The binder covers a surface built from the strands and neighboring loops of a Bacteroides cupin, together with a helical stretch near the end of the cupin's chain. Nonpolar side chains lie on the strands, with polar and charged groups around them. The binder is a helical minibinder of 64 residues.

Target sequence: MTQKVEFFKELIYNDQHVAVKVMMETQCSKEIRILFKEGQSMREHQTDFPITVQILKGSIEFGVGAAKHLLNEGDMIALDPKTPHDLLALTQSIVRLSLSKEDSVGRVLKVIE

Starting binder sequence: MDVEKMSLEDLIEALRRLSGNENAAQNLIYEYMDAHPEVRRAAEKDGGYVMVIVEFMEEAERRQ

Predicted structure:
């Protein structure tokens, strides 16, 4: 099935917290849009799956442990599982979070082999 | 409405009533996590607040 979503449509920011919306779910990933007002943040957390984070608009200070990465529009960062990280929006920002799902193709290949 | 005393089922029902107002629904989830530290701590260890919000919003949509 072919899916299309428009990440820059219906941008409803939340005054109190970042605004989170699942934009698309495929066999391979869950694609989440996170809207930050300037100064909004996400406290340190981690995930059990590999993730990528891309800045579609704005600028984010992305913390990984003691390291800080300035991510501007278009920039992307990839994290291995269980990597603690935090985010601070330096400007109003639109962020794509991609969560990888476990690959089931390998199980099919085992059956064929 | 006392968020500290809400059960998980109370939260899901409240989220269903907030259908169409995603910001209000998500703000309620944040309040719930603040009032239930064990949920907040679990979220910080696996998936973060984003995944808790996603899971609760999907559960509220999962009806009929």
């Amino acid at each position: 099935m072919t899916q299309k979503v428009e990440f820059f449509k219906e941008l409803i920011y939340n005054d109190q917290h970042v605004a989170v919306k699942v934009m698309m779910e495929t066999q391979c990933s869950k694609e989440i849009r996170i809207l930050f007002k300037e100064g909004q943040s996400m406290r340190e957390h981690q995930t059990d799956f590999p993730i990528t984070v891309q800045i579609l608009k704005g600028s984010i200070e992305f913390g990984v442990g003691a390291a800080k990465h300035l991510l501007n529009e278009g920039d992307m960062i990839a994290l291995d599982p269980k990597t603690p990280h935090d985010l601070l929006a330096l400007t109003q920002s639109i962020v794509r979070l991609s969560l990888s799902k476990e690959d089931s193709v390998g199980r099919v290949l085992k059956v064929i082999e | 409405m006392d968020v500290e005393k809400m059960s998980l089922e109370d939260l899901i029902e409240a989220l269903r009533r907030l259908s169409g107002n995603e910001n209000a629904a998500q703000n309620l989830i944040y309040e719930y996590m603040d009032a239930h530290p064990e949920v907040r701590r679990a979220a910080e260890k696996d998936g973060g607040y984003v995944m808790v919000i996603v899971e609760f919003m999907e559960e509220a949509e999962r009806r009929q």

Every structure and every effect on binding described here is computed rather than measured.

At the start, the binder's helix 2 runs along the target's Tyr13 to Lys21, helix 3 meets the loop from Arg43 to Asp48, and helix 4 lies against strand residues such as Val20, Ile32 and Leu99. All mutations are in the binder, and each design is made from, and compared with, the running best.

## Design 1: position 30

Grafting p.Tyr30Trp onto the starting binder improves its predicted grip on the target. In helix 2, both tyrosine and tryptophan rest against the target's His17, and the larger indole may cover it better. Helix 3 also adjusts: binder residues 45 and 48 gain backbone hydrogen bonds to the target's Gln46, residue 47 loses one, and binder Asp46 pairs its backbone with that of the target's Asp48. This design becomes the running best.

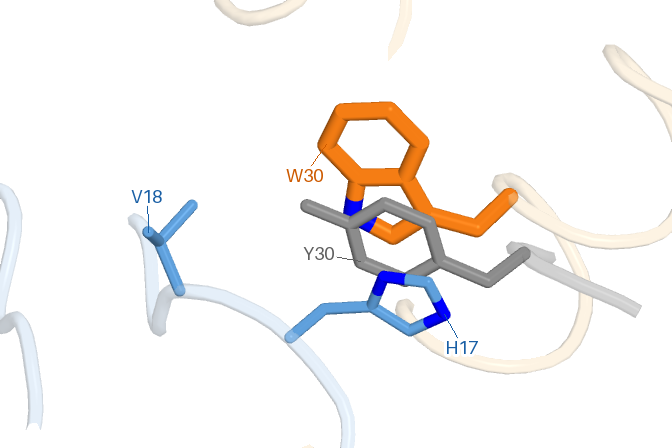
The mutation p.Tyr30Trp near the target's His17 and Val18, with the old side chain in gray, the new one in orange and target residues in blue. The close-ups each come from a single predicted structure, whose polar contacts are dashed; the text follows the consensus of the predictions, so the two can differ.

## Design 2: positions 30 and 46

In terms of predicted binding, p.Trp30Tyr with p.Asp46Gly is a large step backward from the running best. Tyr30 still meets the target's His17. Gly46, in helix 3, keeps the backbone bond to the target's Asp48 and removes a close pair of negative charges, yet packing on the target's Met42, Val108 and Ile112 is lost elsewhere. Undoing the earlier gain probably costs something, and a flexible glycine may unsettle the helix. Trp30 and Asp46 stay.

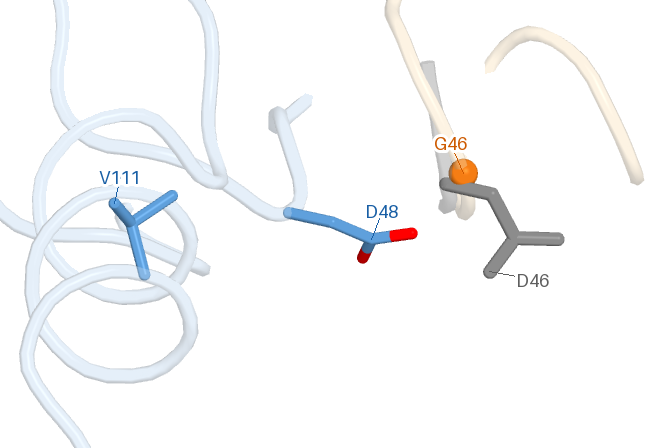
The mutation p.Asp46Gly, with the target's Asp48 and Val111.

## Design 3: positions 8 and 23

The computed effect of p.Leu8Ala and p.Asn23Asp on binding is negative. In helix 1, Ala8 packs on the target's Ile112, which leucine only grazed. In helix 2, Asp23 stays against the target's Asn14 but loses the hydrogen bond to the Tyr13 backbone, plausibly because a carboxylate lacks asparagine's amide donor. Binder Glu22 also loses its salt bridge, and Tyr49 its hydrogen bond. The two mutations cannot be judged separately, and neither is kept.

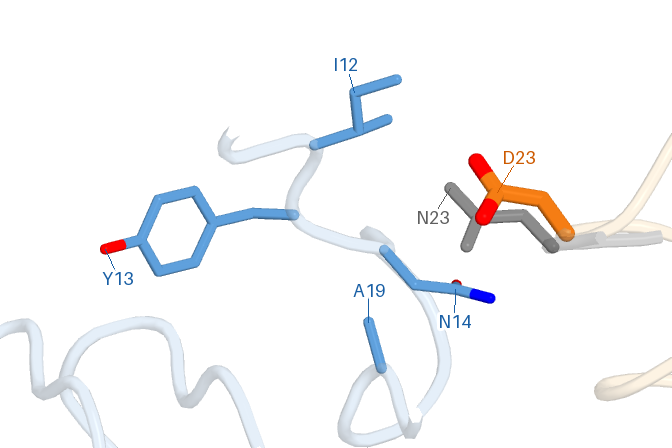
The mutation p.Asn23Asp, with the target's Ile12, Tyr13, Asn14 and Ala19.

## Design 4: positions 43 and 53

The variant carrying p.Ala43Val and p.Ile53Lys shows much poorer predicted binding. Before, Ala43 in helix 3 lightly touches the target's His45 and Gln46, and Ile53 in helix 4 sits on the target's Val20. The variant cannot be placed reliably, so its contacts are unknown. A charge against a nonpolar patch is one possible cause, and a branched valine in a helix is another. Both mutations are dropped.

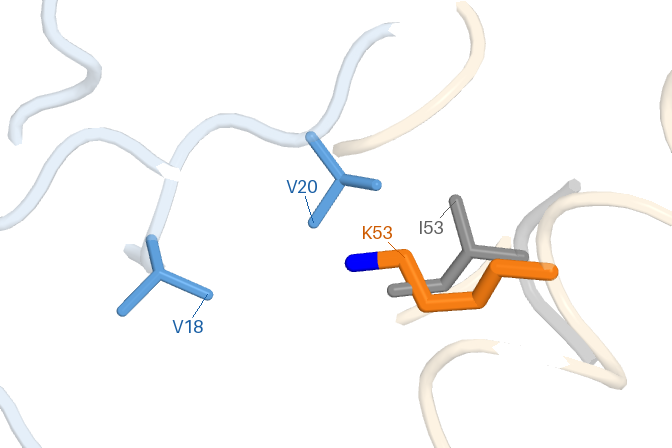
The mutation p.Ile53Lys, with the target's Val18 and Val20.

## Design 5: positions 45 and 49

Grafting p.Lys45Asn and p.Tyr49Ala onto the running best loosens its modelled grip. Tyr49, in helix 4, lies across the target's Met42, Arg43 and His45 and hydrogen-bonds to Arg43, whereas alanine makes no lasting contact. Residue 45, in helix 3, loses its backbone bond to the target's Gln46, although binder Gly47 gains one. Removing the broad aromatic ring is a likely cost, but it is not tested alone. The running best stands.

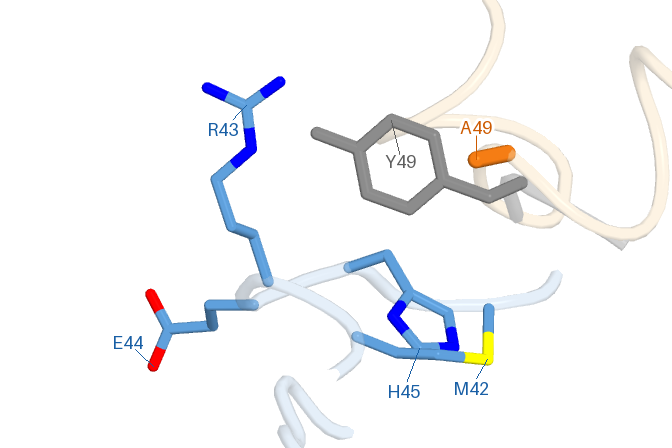
The mutation p.Tyr49Ala, with the target's Met42, Arg43, Glu44 and His45.

## Design 6: positions 26 and 40

For predicted binding, p.Gln26Tyr with p.Arg40Glu is a major step backward. Gln26, in helix 2, both packs on the target's Val20 and hydrogen-bonds to its backbone. Arg40, in helix 3, sits near the target's Arg43, so reversing its charge looks helpful on paper. However, no trustworthy pose emerges. Tyrosine may be unable to reproduce the glutamine's fit, though either mutation could be responsible, and neither goes forward.

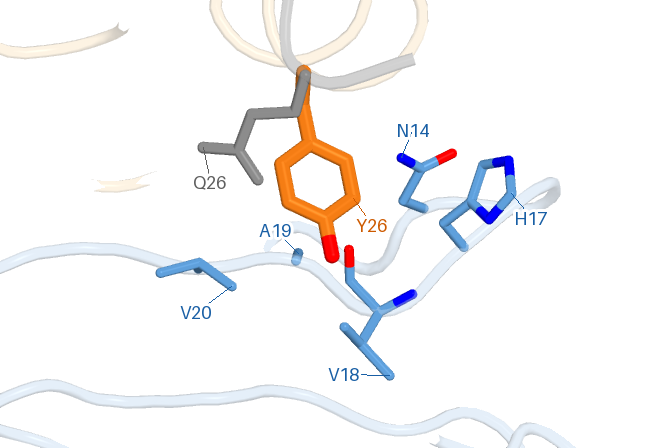
The mutation p.Gln26Tyr laid onto the earlier design's pose, with the target's Asn14, His17, Val18, Ala19 and Val20.

## Design 7: position 22

The predicted effect of p.Glu22Pro on binding is neutral. Glu22 forms a salt bridge with the target's Lys21, while proline has no steady partner. Exposed salt bridges often contribute little because water competes for both charges, and proline is often tolerated near the start of a helix, as here in helix 2. With nothing gained, Glu22 remains.

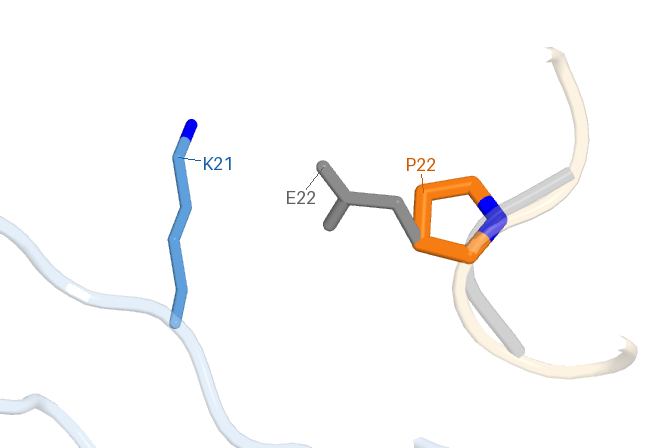
The mutation p.Glu22Pro, with the target's Lys21.

## Design 8: position 43

The p.Ala43Tyr variant shows poorer computed binding. Tyrosine reaches the target's Val108, but binder Val52 loses its packing on that same residue. Binder Met51 also leaves the target's Lys30, and Tyr49 loses its hydrogen bond to the target's Arg43. The ring seems to win its contact by disturbing helix 4, which suggests there is little spare room here. Ala43 is retained.

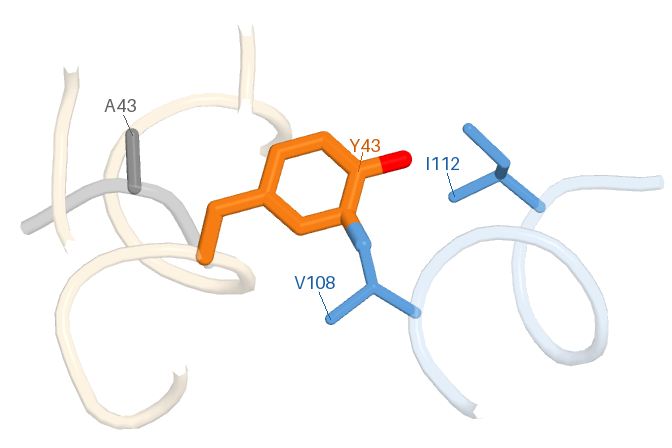
The mutation p.Ala43Tyr, with the target's Val108 and Ile112.

## Design 9: position 47

Adding p.Gly47Ala to the running best improves its predicted hold on the target. At the end of helix 3, both residues only brush the target's Gln46, Thr47 and Phe49, and glycine's faint contact with Val108 disappears. The contacts do not explain the gain. Alanine restricts the backbone more than glycine and may help hold the binding shape. This is the new running best, with Trp30 and Ala47.

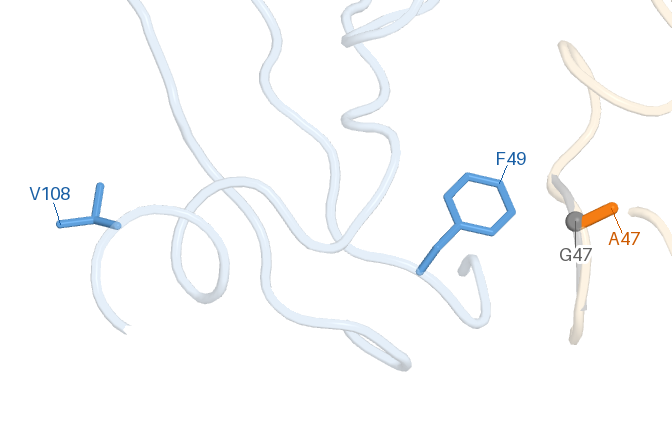
The mutation p.Gly47Ala, with the target's Phe49 and Val108.

## Design 10: positions 45 and 51

In terms of modelled binding, p.Lys45His with p.Met51Arg is neither a gain nor a loss. His45 gives up the backbone bond to the target's Gln46. In helix 4, Met51 packs on the target's Lys30, Phe49 and Leu99; arginine keeps only Phe49 but adds a salt bridge to Asp103. Binder Leu8 and Glu59 also settle against the target's Leu109. The new contacts may simply offset the lost ones, and the pair is not adopted.

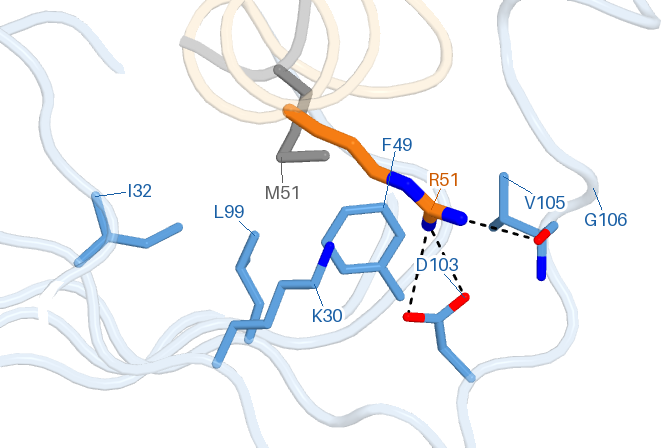
The mutation p.Met51Arg, with target residues including Lys30, Phe49, Leu99 and Asp103.

## Design 11: positions 43 and 46

The predicted effect of p.Ala43Met and p.Asp46Tyr is strongly negative. Met43 only skims the target's Gln46. Tyr46 keeps the backbone bond to the target's Asp48 and replaces charge repulsion with packing, so the contacts give little warning. Every larger residue at position 43 has appeared in a weaker design, as has each replacement of Asp46, but their shares here are unknown. Both mutations are discarded.

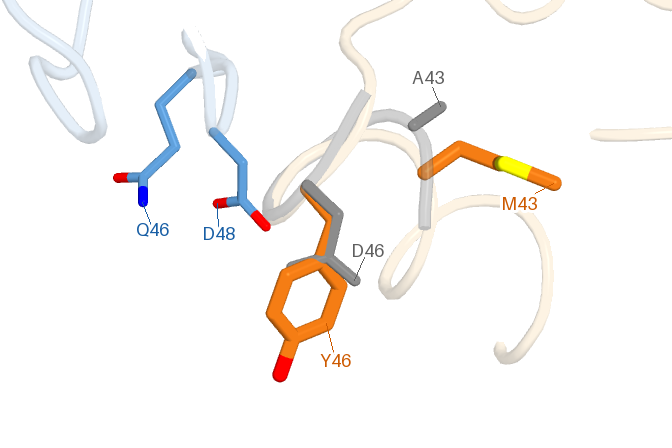
The mutations p.Asp46Tyr and p.Ala43Met, with the target's Gln46 and Asp48.

## Design 12: position 34

The p.Asp34Glu variant shows essentially unchanged predicted binding. Either acid, projecting from helix 2, forms a salt bridge with the target's Arg43. The long, flexible arginine can presumably accommodate the extra methylene group. Asp34 stays in the running best.

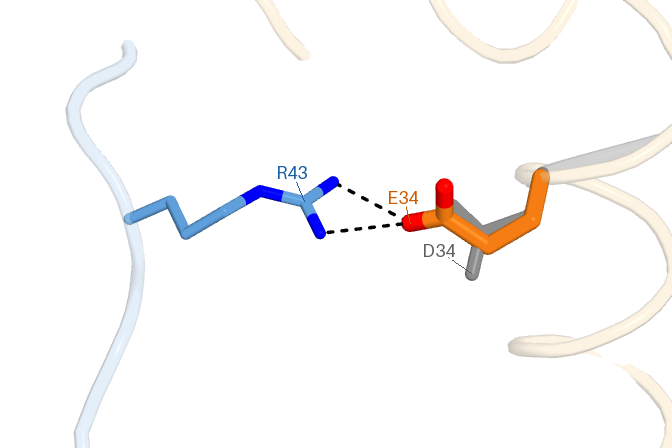
The mutation p.Asp34Glu, with the target's Arg43.

## Design 13: positions 26 and 34

Grafting p.Gln26Met and p.Asp34Gln onto the running best greatly loosens its computed grip. Methionine still packs on the target's Val20 but has no amide to bond with the backbone there. Neutral Gln34 loses the salt bridge to the target's Arg43 and finds no stable substitute. Two polar links go together, so either or both may account for the drop. Neither mutation is carried forward.

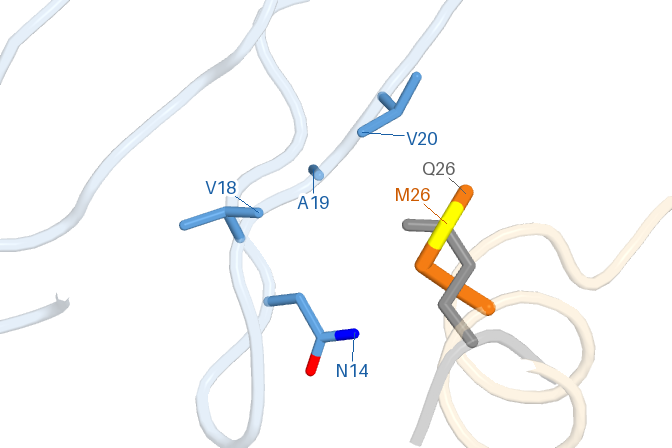
The mutation p.Gln26Met, with the target's Asn14, Val18, Ala19 and Val20.

## Design 14: positions 49 and 50

In terms of predicted binding, p.Tyr49Glu with p.Val50Trp falls far behind the running best. Glu49 packs on the target's Arg43 and bonds to its backbone, but no longer covers Met42 or His45. Val50 nestles among the target's Val20, Ile32, Ile34, Met42 and Leu97. Tryptophan loses Ile34, reaches Leu99 and hydrogen-bonds to His45.

Meanwhile, the Asp34 salt bridge and the backbone bonds of binder residues 45 and 46 disappear, although Ala47 gains one. An oversized side chain may be displacing the binder, or the missing tyrosine may matter more. The running best is unchanged.

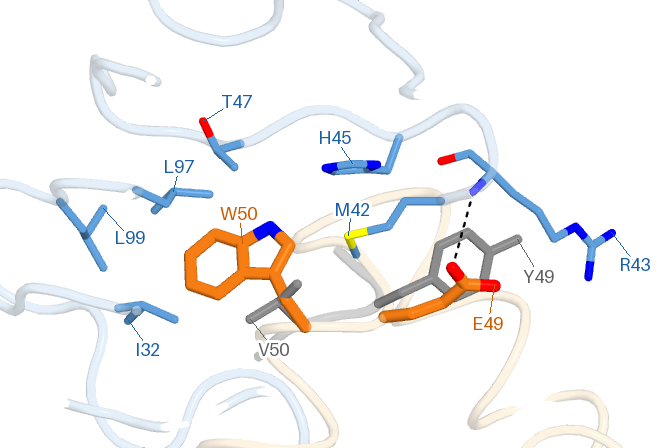
The mutations p.Val50Trp and p.Tyr49Glu, with target residues including Ile32, Met42, Arg43, His45, Leu97 and Leu99.

## Design 15: position 42

The modelled effect of p.Ala42Phe on binding is neutral. Ala42, in helix 3, has no persistent contact, while phenylalanine lies against the target's Arg107, Val108 and Val111. The target's helical stretch evidently has room for the ring, but added contact need not mean added affinity. Alanine is kept.

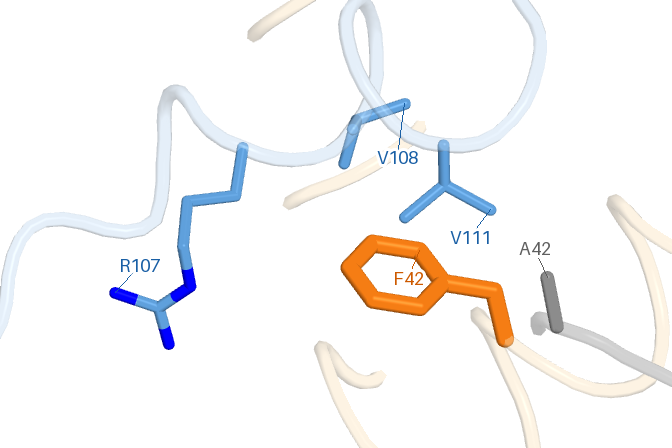
The mutation p.Ala42Phe, with the target's Arg107, Val108 and Val111.

## Design 16: position 45

The p.Lys45His variant shows about the same predicted binding. The backbone bond to the target's Gln46 gives way to glancing contacts with Gln46, Asp48 and Lys82, so that bond appears dispensable. This also suggests that p.Met51Arg was close to neutral in design 10. The running best still carries Lys45.

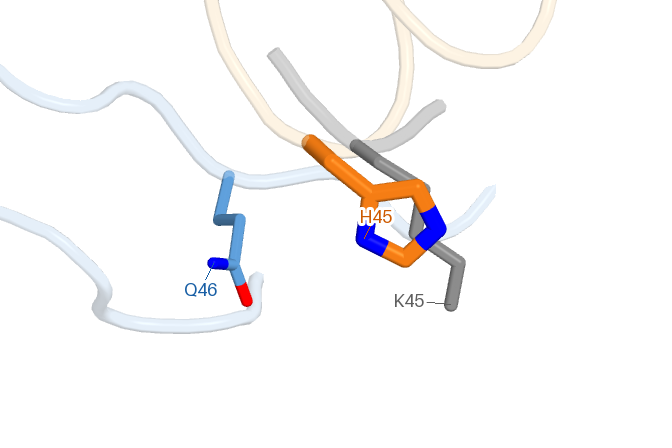
The mutation p.Lys45His, with the target's Gln46.

## Design 17: position 51

Grafting p.Met51Phe onto the running best leaves its predicted grip unchanged. Phenylalanine keeps the target's Phe49 and Leu99 and exchanges Lys30 for Ile32 and Leu97. Methionine, arginine and phenylalanine all offer substantial nonpolar surface, which may be why the site accepts each. Met51 remains.

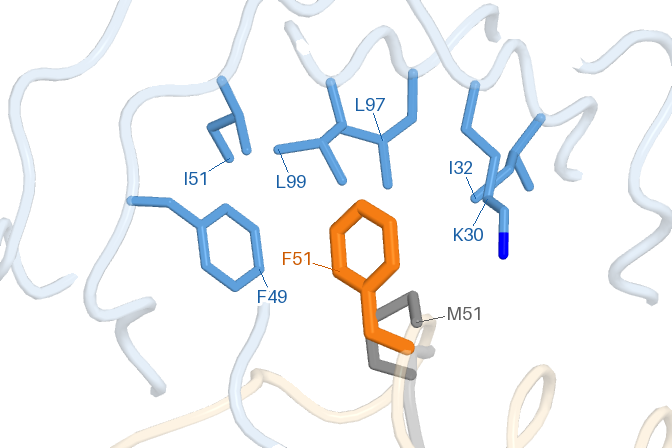
The mutation p.Met51Phe, with the target's Lys30, Ile32, Phe49, Ile51, Leu97 and Leu99.

## Design 18: positions 38 and 45

In terms of computed binding, p.Glu38Ala with p.Lys45His is an improvement over the running best. Glu38, in helix 3, has no regular target partner, and alanine just reaches the target's Ile112. His45 again trades its backbone bond for light contact with the target's Gln46 and Asp48.

Since p.Lys45His alone is neutral, the gain points to p.Glu38Ala, by itself or together with the histidine. Its faint contact explains little; removing a charge near a nonpolar surface may help. Both mutations enter the running best.

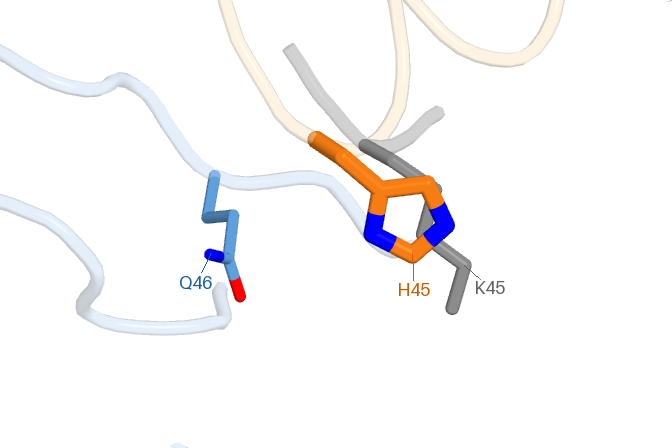
The mutation p.Lys45His, with the target's Gln46.

## Design 19: position 58

The predicted effect of p.Glu58Lys on binding is negative. Glu58, in helix 4, lies near the target's Glu25 but forms a salt bridge with its Lys30. Lysine removes the first repulsion and turns the bridge into a new one. Binder Glu55 then pairs with Lys30 and loses its packing on the target's Val108. The positive charge of Lys30 seems to govern this spot, and Glu58 stays.

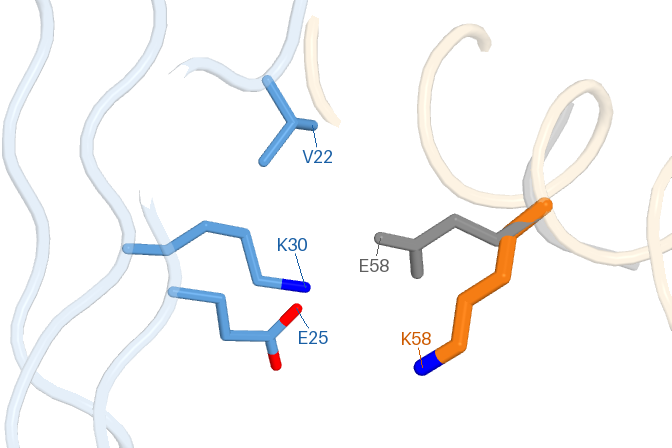
The mutation p.Glu58Lys, with the target's Val22, Glu25 and Lys30.

## The resulting binder

The overall best is design 18, which carries p.Tyr30Trp, p.Glu38Ala, p.Lys45His and p.Gly47Ala. It is predicted to bind far better than the starting design, and its interface is modelled with confidence.

Final binder sequence: MDVEKMSLEDLIEALRRLSGNENAAQNLIWEYMDAHPAVRRAAEHDAGYVMVIVEFMEEAERRQ

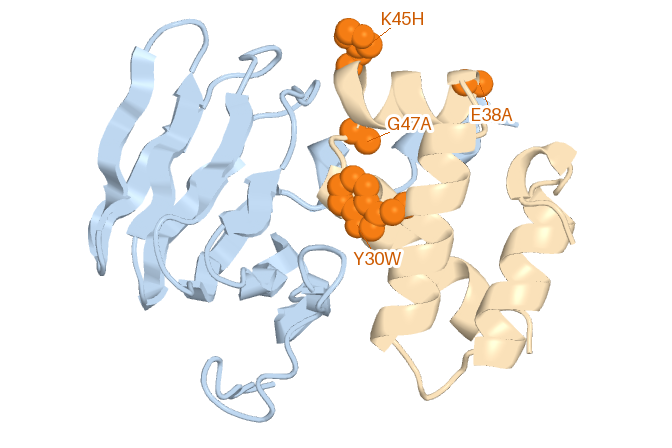
The final complex, with the target in pale blue, the binder in pale orange and the side chains that differ from the start as orange spheres.

## What this target wants

The predictions favor a nonpolar center on helix 4, with Val50, Ile53 and Val54 covering the target's strands around Val20, Val22 and Ile32, and an aromatic Tyr49 against the target's Met42, Arg43 and His45. Position 51 accepts several large side chains. Binder Val39, Val52, Glu55 and Phe56 engage the target's helical stretch, though none was varied.

Around that center, the predictions favor tryptophan at binder position 30 against the target's His17, and amides at 23 and 26 to bond with the target's backbone. They also favor acids at 34 and 58, facing the target's Arg43 and Lys30. In helix 3, alanine suits 38, 43 and 47, and Asp46 is worth keeping despite the like charge nearby. Positions 22 and 42 tolerate the changes tried, as does 45 with histidine.

The clearest things to avoid are a bulky ring at 43 and a positive charge at 58. Designs with lysine at 53, tryptophan at 50, or replacements at 23, 26, 46 or 49 are also predicted to bind less well, as is the one with no acid at 34, although that evidence comes only from paired mutations.